Designing a minibinder against a Massilia DUF2917 protein

The starting design is a 77-residue minibinder that lays its first strand along a strand of its target, a DUF2917 domain-containing protein from unclassified Massilia. Every structure and binding outcome described here comes from computational prediction, and none has been measured.

Target sequence: MEWRTHPALAGKLHPNHPDDIQVIIHDGGRRITSLHPELAWVTISGVEGDIFTGRVIISPTQLVTVRINQSIRFIATGTGHPLMVSEKYIKERGSWHIHGCSKCGFAELFDAPSDLVKVIFPAMPADAVLDTFTSFCPLCDGVQAIESRQAPERH

Starting binder sequence: MKYNAYFVRLSNGGSYLIIQLSDDESYEYPFDESALKIFKNPKGMIEFVDKLQGKSFDSYEELRYFVLQFIEERLKQ

This is the structural model for those sequences.
């Protein structure tokens, strides 16, 4: 029951059902789907570091890839609702700094960076060493910058 | 018009700001020292792309001039 006292979820658990939390669920960002994100009640079943596991306990109203009783992974997002994330996003996110949206400050992506790059920049050369790219925030249409954690050095 | 951009280093040693104008069209701006200072900074990239939104350019020279003006304004700060 470590999630009940986890600092990343402070103030976000249901007051009468301390294993339940609202999570942003989605079928991908705006370049992947025309469907909009939803808030879903999730019953938490595990935590490893700052990455949580839980079961969706409501039926989405219009999403098609997320279903009631589905097990999902999710992360905290600061002052907002936690975000459902894919395993690919979890693996890739450590290689990037995601700079918050210019309008709302949201500092996560709905899609793995590598998938997002392929969609936004389809003509990018295979030998390119990508330093930084921009994308539109999945919540509000502001601009996010996604910076490689690769250290830039000598001139 | 909605625009995105990326900063990249190519195998030839060149560094570029690439502005994605549409799914089929992009513009390459080769970096000099001044451009590098601005566009390696994620805040610079965000602000630049924000200022691009809604704009239309009659030529690549007009777009290049917009990039140069942006760089010059930020170097004064």
């Amino acid at each position: 029951m470590e999630w009940r006292t986890h600092p990343a979820l402070a103030g976000k658990l249901h007051p009468n059902h301390p294993d339940d939390i609202q999570v942003i669920i989605h079928d991908g960002g705006r370049r992947i789907t025309s469907l909009h994100p939803e808030l879903a009640w999730v019953t938490i079943s595990g935590v490893e570091g700052d990455i949580f596991t839980g079961r969706v306990i409501i039926s989405p109203t219009q999403l098609v890839t997320v279903r009631i009783n589905q097990s999902i992974r999710f992360i905290a997002t600061g002052t907002g609702h936690p975000l459902m994330v894919s395993e690919k996003y979890i693996k890739e996110r450590g290689s990037w700094h995601i700079h918050g949206c210019s309008k709302c400050g949201f500092a996560e992506l709905f899609d793995a960076p590598s998938d997002l790059v392929k969609v936004i920049f389809p003509a990018m050369p295979a030998d390119a060493v990508l330093d930084t790219f921009t994308s539109f925030c999945p919540l509000c249409d502001g601009v996010q910058a996604i910076e490689s954690r690769q250290a830039p050095e000598r001139h | 018009m909605k625009y995105n951009a990326y900063f990249v280093r190519l195998s030839n040693g060149g560094s570029y700001l690439i502005i994605q104008l549409s799914d089929d069209e992009s513009y390459e701006y080769p970096f000099d020292e001044s451009a590098l200072k601005i566009f390696k900074n994620p805040k610079g990239m965000i602000e630049f792309v924000d200022k691009l939104q809604g704009k239309s350019f009659d030529s690549y020279e007009e777009l290049r001039y917009f990039v140069l003006q942006f760089i010059e304004e930020r170097l004064k700060q």

Binder residues A5, F7 and R9 make backbone hydrogen bonds along the target from V129 to T134, while binder Y6 rests on a hydrophobic patch formed by target F121, M124, L130 and F133. The binder's second helix covers target T134, V143 and their neighbours. Salt bridges join binder K2 to target D141 and binder D23 to target R31.

1. The first mutant combines F7A, L10N, K40N and V49Y. On the binder's first strand, F7 pairs with target D131 and T132, and L10 lies against target P125 and A128. In the helices, K40 grazes target P152 and V49 covers target T134 and V143. What word describes the consequence for binding? Prediction: Decline, and a large one. The model finds no reliable placement for the binder. Lost hydrophobic surface or crowding by the tyrosine could be responsible, but the edits cannot be separated.

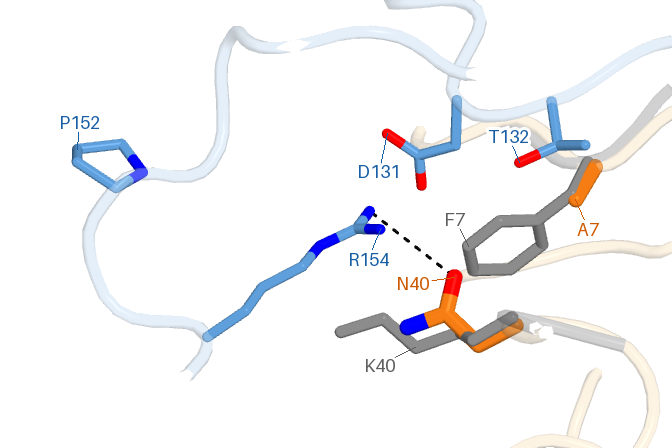
F7A and K40N near target D131, T132 and P152, with old side chains gray, new ones orange and target residues blue. Dashes in these pictures mark polar contacts in a single prediction; the description keeps to bonds found in a majority of the models.

2. Again from the starting design, take F7N and V8W. F7 leans on target D131, and its strand neighbour V8 touches target A128 and V129. Would these edits tighten or loosen the grip? Prediction: Loosen it, greatly. No dependable pose emerges. Asparagine is a poor strand former and tryptophan is much larger than valine, so either might upset the pairing.

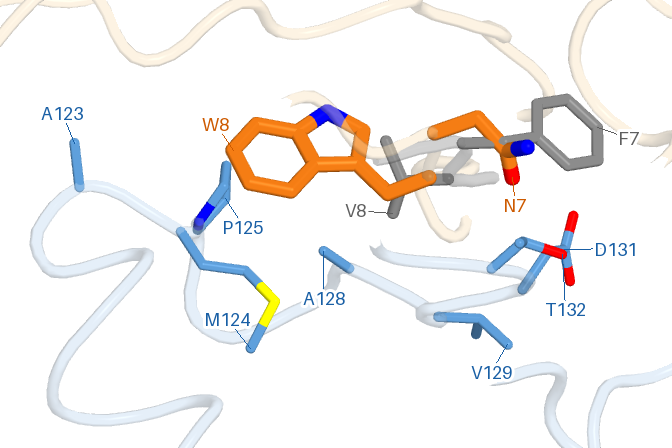
F7N and V8W beside target A128, V129, D131 and T132.

3. Now V8W comes with Y6K, which replaces the ring lying on target F121, M124, L130 and F133. Is binding gained or reduced? Prediction: Reduced, sharply. The binder's position is again uncertain. A charge on that hydrophobic patch is probably costly, although V8W, shared with the previous mutant, could account for both results.

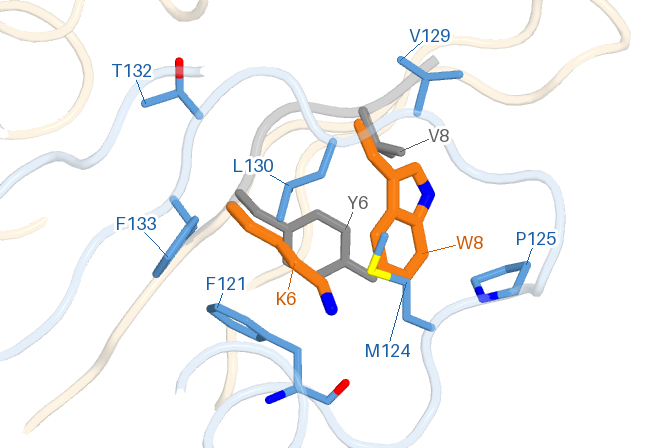
Y6K and V8W with target F121, M124, V129, L130 and F133.

4. Consider N4A, A5T, L10F and M45H. Binder N4 hydrogen-bonds to target T134 and S135 and touches I120, F121 and F136. A5 and M45 both meet target T134, and L10 meets target P125 and A128. Does this mutant retain less affinity than the starting design? Prediction: Yes, far less. T5 keeps the backbone pairing, F10 adds target D127 and H45 moves to target T132, but A4 only brushes T134. Binder Y6 also loses target M124, and binder Q20 loses target F121. Stripping position 4 of its contacts is one plausible cause.

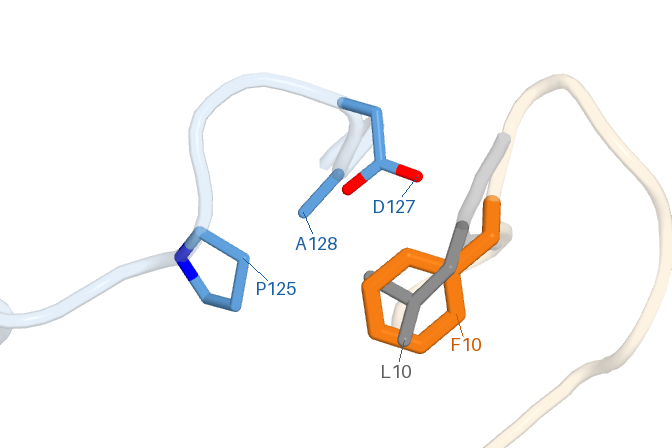
L10F against target P125, D127 and A128.

5. Suppose N4Y alone replaces that first-strand asparagine, with its hydrogen bonds to target T134 and S135. What happens to binding? Prediction: Improvement. Y4 lies against target R31 and F136, and the pose moves. Binder Y6 now hydrogen-bonds to target R31 and touches I120 and S135, while F7 takes over from A5 in pairing with target T134. An aromatic ring may suit the flat faces of arginine and phenylalanine, though the slipped strand complicates that reading. N4Y is carried forward.

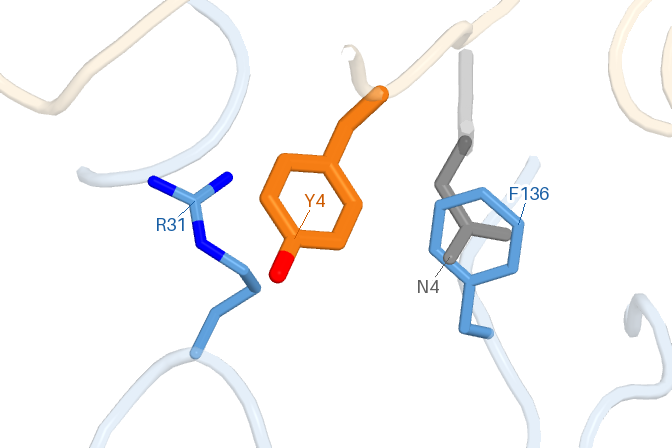
N4Y with target R31 and F136, the old binder overlaid on the new pose.

6. In this arrangement, binder loop residue N12 hydrogen-bonds to the backbone of target D127 and V129 and touches A128. Would N12S strengthen or weaken the hold? Prediction: Neither, likely. S12 scarcely reaches target D127, but the binder moves again, bringing Y4 onto target I120 and F121. These new contacts may offset the lost ones. The edit is set aside.

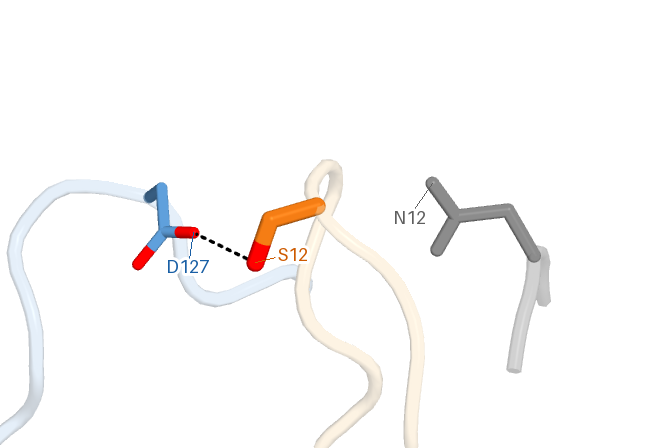
N12S near target D127, the old binder overlaid on the new pose.

7. Next come Y6L and F7L on the first strand. In the best design so far, Y6 contacts target R31, I120, S135 and F136, and F7 pairs with target T134. Is binding gained or reduced? Prediction: Gained. The strand returns to its original alignment, with L6 on target F121, M124, L130 and F133, L7 paired with D131 and T132, and Y4 on target I120 and F121. Leucine probably fits the hydrophobic patch while leaving room for Y4, although neither edit is tested alone. Both are kept.

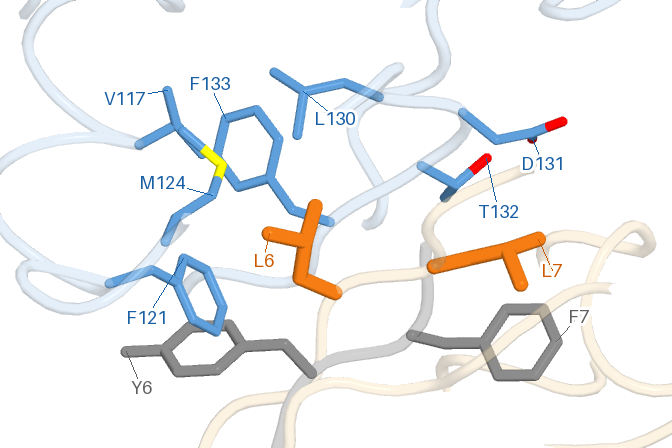
Y6L and F7L with target F121, M124, L130, D131, T132 and F133, the old binder overlaid on the new pose.

8. This mutant adds Y3K, E28N, I46V and D50E. Loop residue Y3 skims target F136, and E28 on the third strand has no lasting contact. In the second helix, I46 covers target V143 and A145, while D50 just reaches target S102 and V143. Does it retain less affinity than the best design so far? Prediction: No, it holds more. E50 hydrogen-bonds to target S102 and presses on V143, V46 keeps only V143, and K3 and N28 remain peripheral. Glutamate's longer reach is a possible explanation, but the gain belongs to the group. All four edits go forward.

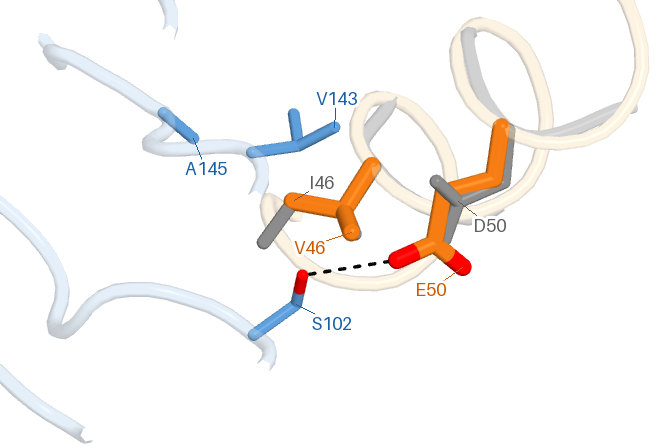
I46V and D50E with target S102, V143 and A145.

9. Try K3N with P42K. Binder K3 lightly touches target F136, and P42 in the second helix rests on target H99. Which word sums up the effect on binding? Prediction: Decline. N3 and K42 keep those same contacts, but binder E50 loses target V143. Proline's rigidity may help position the helix, though K3N could also contribute.

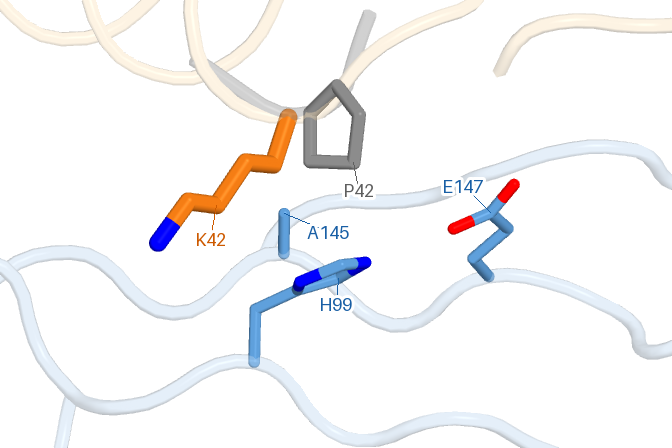
P42K with target H99, A145 and E147.

10. K2Q and E50S each remove a charge. Loop residue K2 lies on target F136 and forms a salt bridge with D141, while E50 engages target S102 and V143. Would the grip tighten or loosen? Prediction: Neither, likely. Q2 still lies on F136, and S50 only grazes V143. The lost salt bridge and hydrogen bond therefore seem dispensable, which cautions against crediting E50 for the earlier gain. Neither edit is kept.

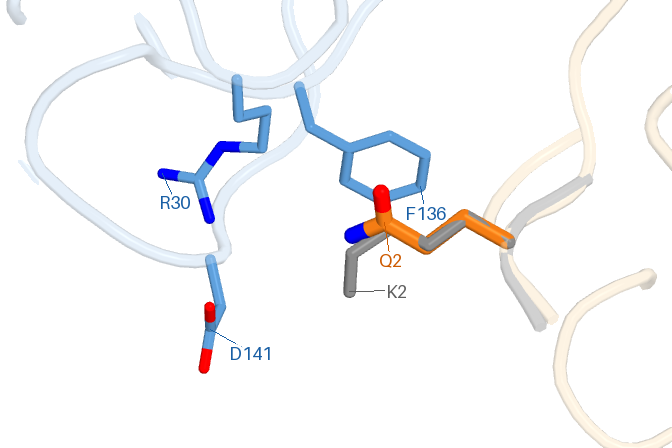
K2Q with target R30, F136 and D141.

11. M45L changes a second-helix residue that covers target T132 and T134. Is binding gained or reduced? Prediction: Neither; it is about unchanged. Leucine covers the same threonines, although binder L6 loses touch with target V117. One medium-sized hydrophobic side chain apparently stands in for another, and M45 stays.

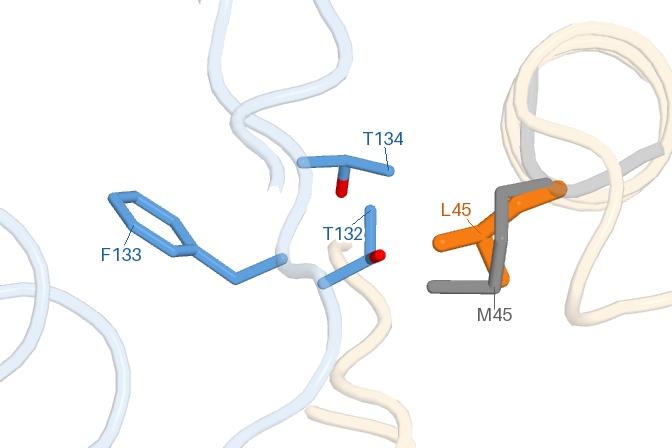
M45L beside target T132, F133 and T134.

12. Now take A5S, L6V, Y16F and Q53D. Binder A5 pairs with target T134, L6 occupies the hydrophobic patch, second-strand Y16 brushes target P125, and loop residue Q53 rests on target F136. Does this mutant keep less affinity than the best design so far? Prediction: Yes, it keeps less. The strand slips, so that V6 pairs with T134 and S5 faces target F121. F16 and D53 make no lasting contact, and binder K2 loses its partners. Valine may be too short to anchor the strand in the patch, but any of the edits could be involved.

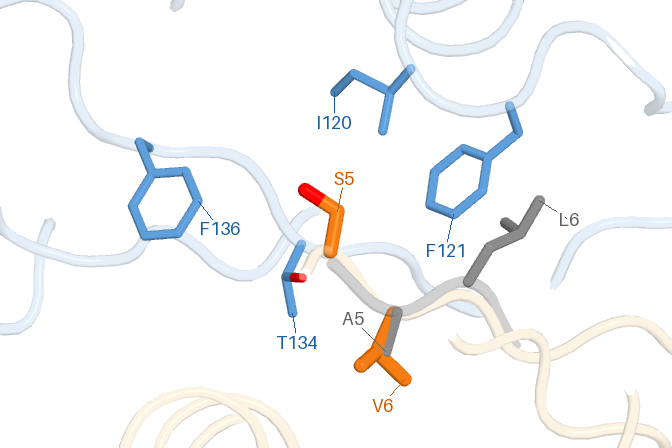
L6V and A5S with target I120, F121, T134 and F136, the old binder overlaid on the new pose.

13. Here the edits are V8F, R9Q, K37H and V46Y. V8 touches target A128, and R9 pairs with target V129 while forming a salt bridge to D131. K37 in the first helix has no stable partner, and V46 sits on target V143. What is the effect on binding? Prediction: Decline, and a steep one. No trustworthy pose remains to inspect. As in earlier mutants with a bulky residue at position 8 or on the second helix, crowding is plausible, and losing the charge pair may add to it.

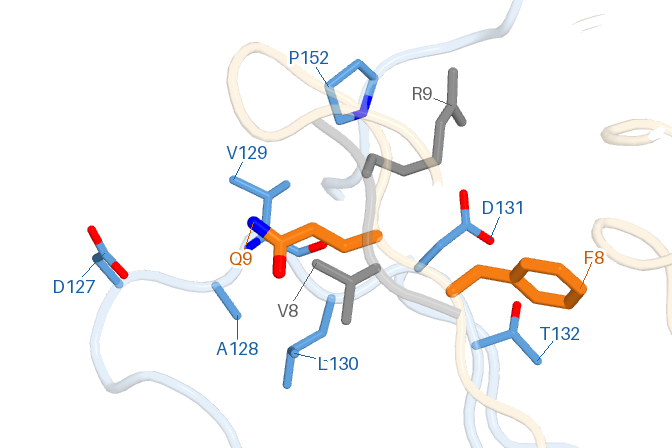
R9Q and V8F near target A128, V129 and D131, the mutant overlaid on the earlier design's pose.

14. Consider K3I and L7Y. K3 skims target F136, while L7 pairs with target D131 and T132 and leans on D131. Would these edits tighten or loosen the grip? Prediction: Loosen it. Both new residues keep the old contacts. Elsewhere, binder K2 loses its salt bridge and P42 gains target E147. Since that bridge seemed dispensable before, the contacts do not explain this result well.

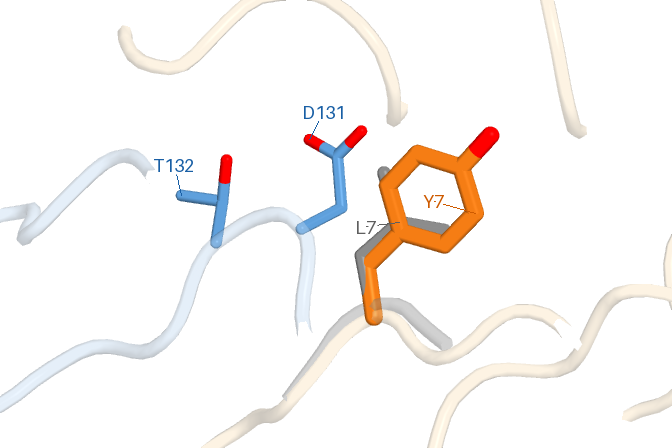
L7Y beside target D131 and T132.

15. E33A trims a first-helix residue that makes no persistent contact with the target. Does binding rise or fall? Prediction: Neither; it stays about level. Alanine makes no steady contact either, so the position probably matters little to the interface. The edit is not adopted.

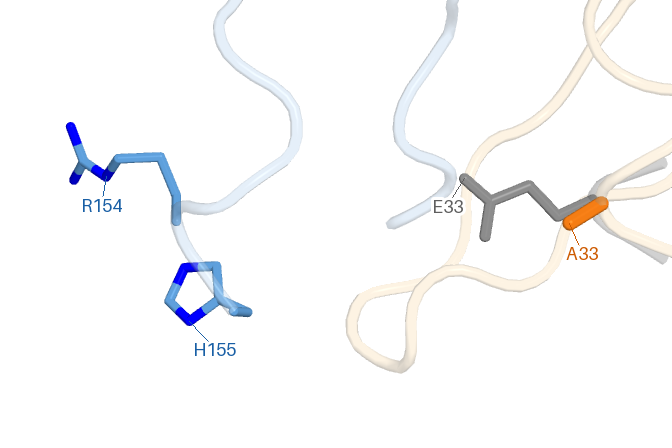
E33A with target R154 and H155.

16. Take Y4F, R9G, E33M and K37H together. Y4 hydrogen-bonds to target R31 and lies among I120, F121, S135 and F136. R9 holds target V129 and D131, while binder E33 and K37 have no regular partners. Is less affinity retained than in the best design so far? Prediction: Yes, much less. The binder shifts, F4 loses steady contact and A5 no longer pairs with target T134. G9 and M33 make only glancing contacts, and H37 has no lasting one. Flexible glycine may destabilize the strand, and the missing tyrosine hydroxyl may also matter.

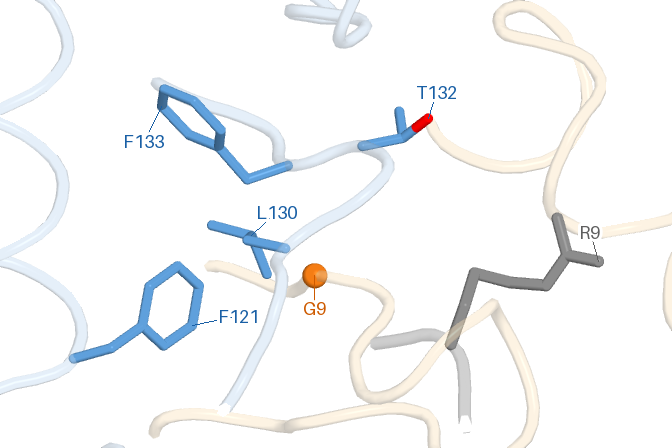
R9G with target F121, L130, T132 and F133, the old binder overlaid on the new pose.

17. M45I puts a branched side chain where the second helix meets target T132 and T134. What verdict describes the change in binding? Prediction: None. Isoleucine touches both threonines and fares about as well as methionine or leucine, suggesting that hydrophobic cover matters more here than exact shape. M45 is retained.

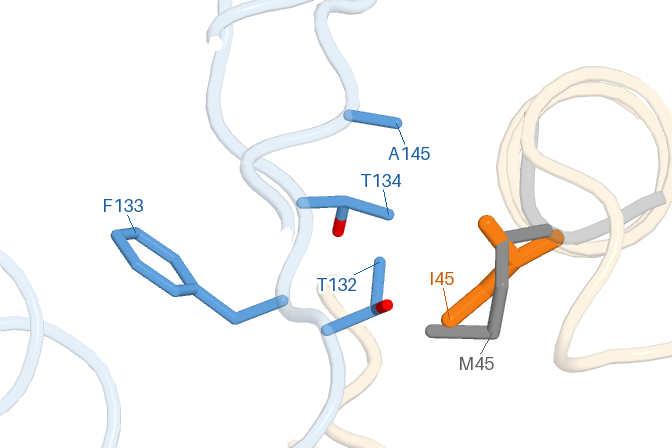
M45I with target T132, F133, T134 and A145.

18. Q53H alters a binder loop residue resting on target F136. Would the hold become tighter or looser? Prediction: Neither, likely. Histidine makes only faint contact with F136, perhaps at little cost because binder K2, Y4 and V49 also cover that ring. Q53 stays.

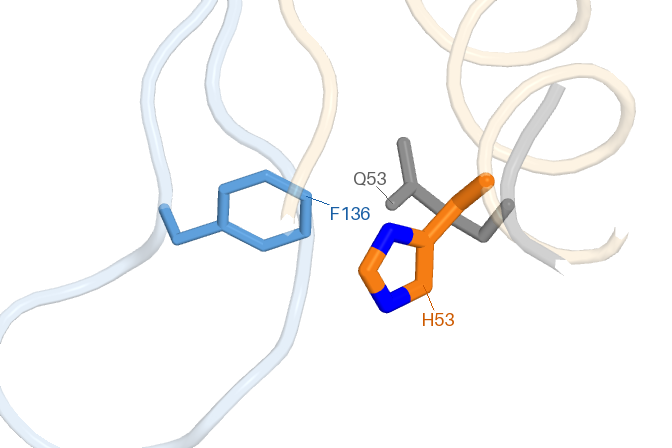
Q53H beside target F136.

The best design overall is mutant 8, which carries Y3K, N4Y, Y6L, F7L, E28N, I46V and D50E. It is predicted to bind far better than the starting design, and its interface is modelled with confidence.

Final binder sequence: MKKYALLVRLSNGGSYLIIQLSDDESYNYPFDESALKIFKNPKGMVEFVEKLQGKSFDSYEELRYFVLQFIEERLKQ

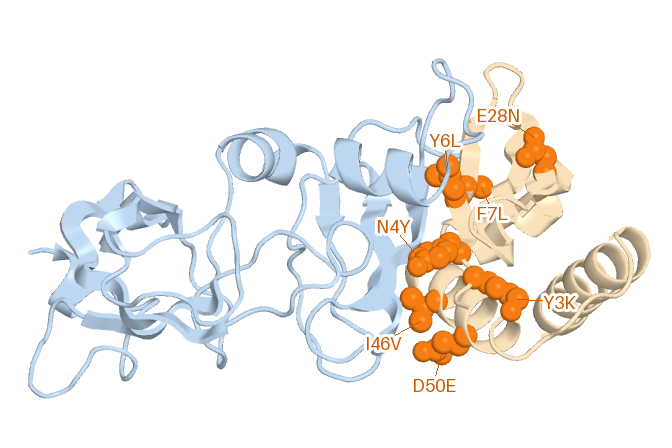
The whole final complex, with the target pale blue, the binder pale orange and side chains that differ from the start as orange spheres.

What, then, does this target want from a binder? The predictions favor a strand whose positions 5, 7 and 9 pair with the target backbone between V129 and T134. On that strand they favor tyrosine at 4, bonding to target R31 and lying against I120, F121 and F136, and leucines at 6 and 7, with L6 seated among target V117, F121, M124, L130 and F133. A compact V8 meets target A128, and binder R9 and K40 offer positive charges to target D131.

On the second helix, the predictions favor proline at 42 and modest hydrophobic side chains at 45, 46 and 49, covering target T132, T134 and V143. Methionine, leucine and isoleucine serve about equally at 45, and binder positions 2, 33, 50 and 53 tolerate some change. The edits to avoid, though seen only in combinations, are large aromatics at 8, 46 or 49, lysine or valine at 6, alanine or phenylalanine at 4, and poor strand formers such as glycine or asparagine at the pairing positions.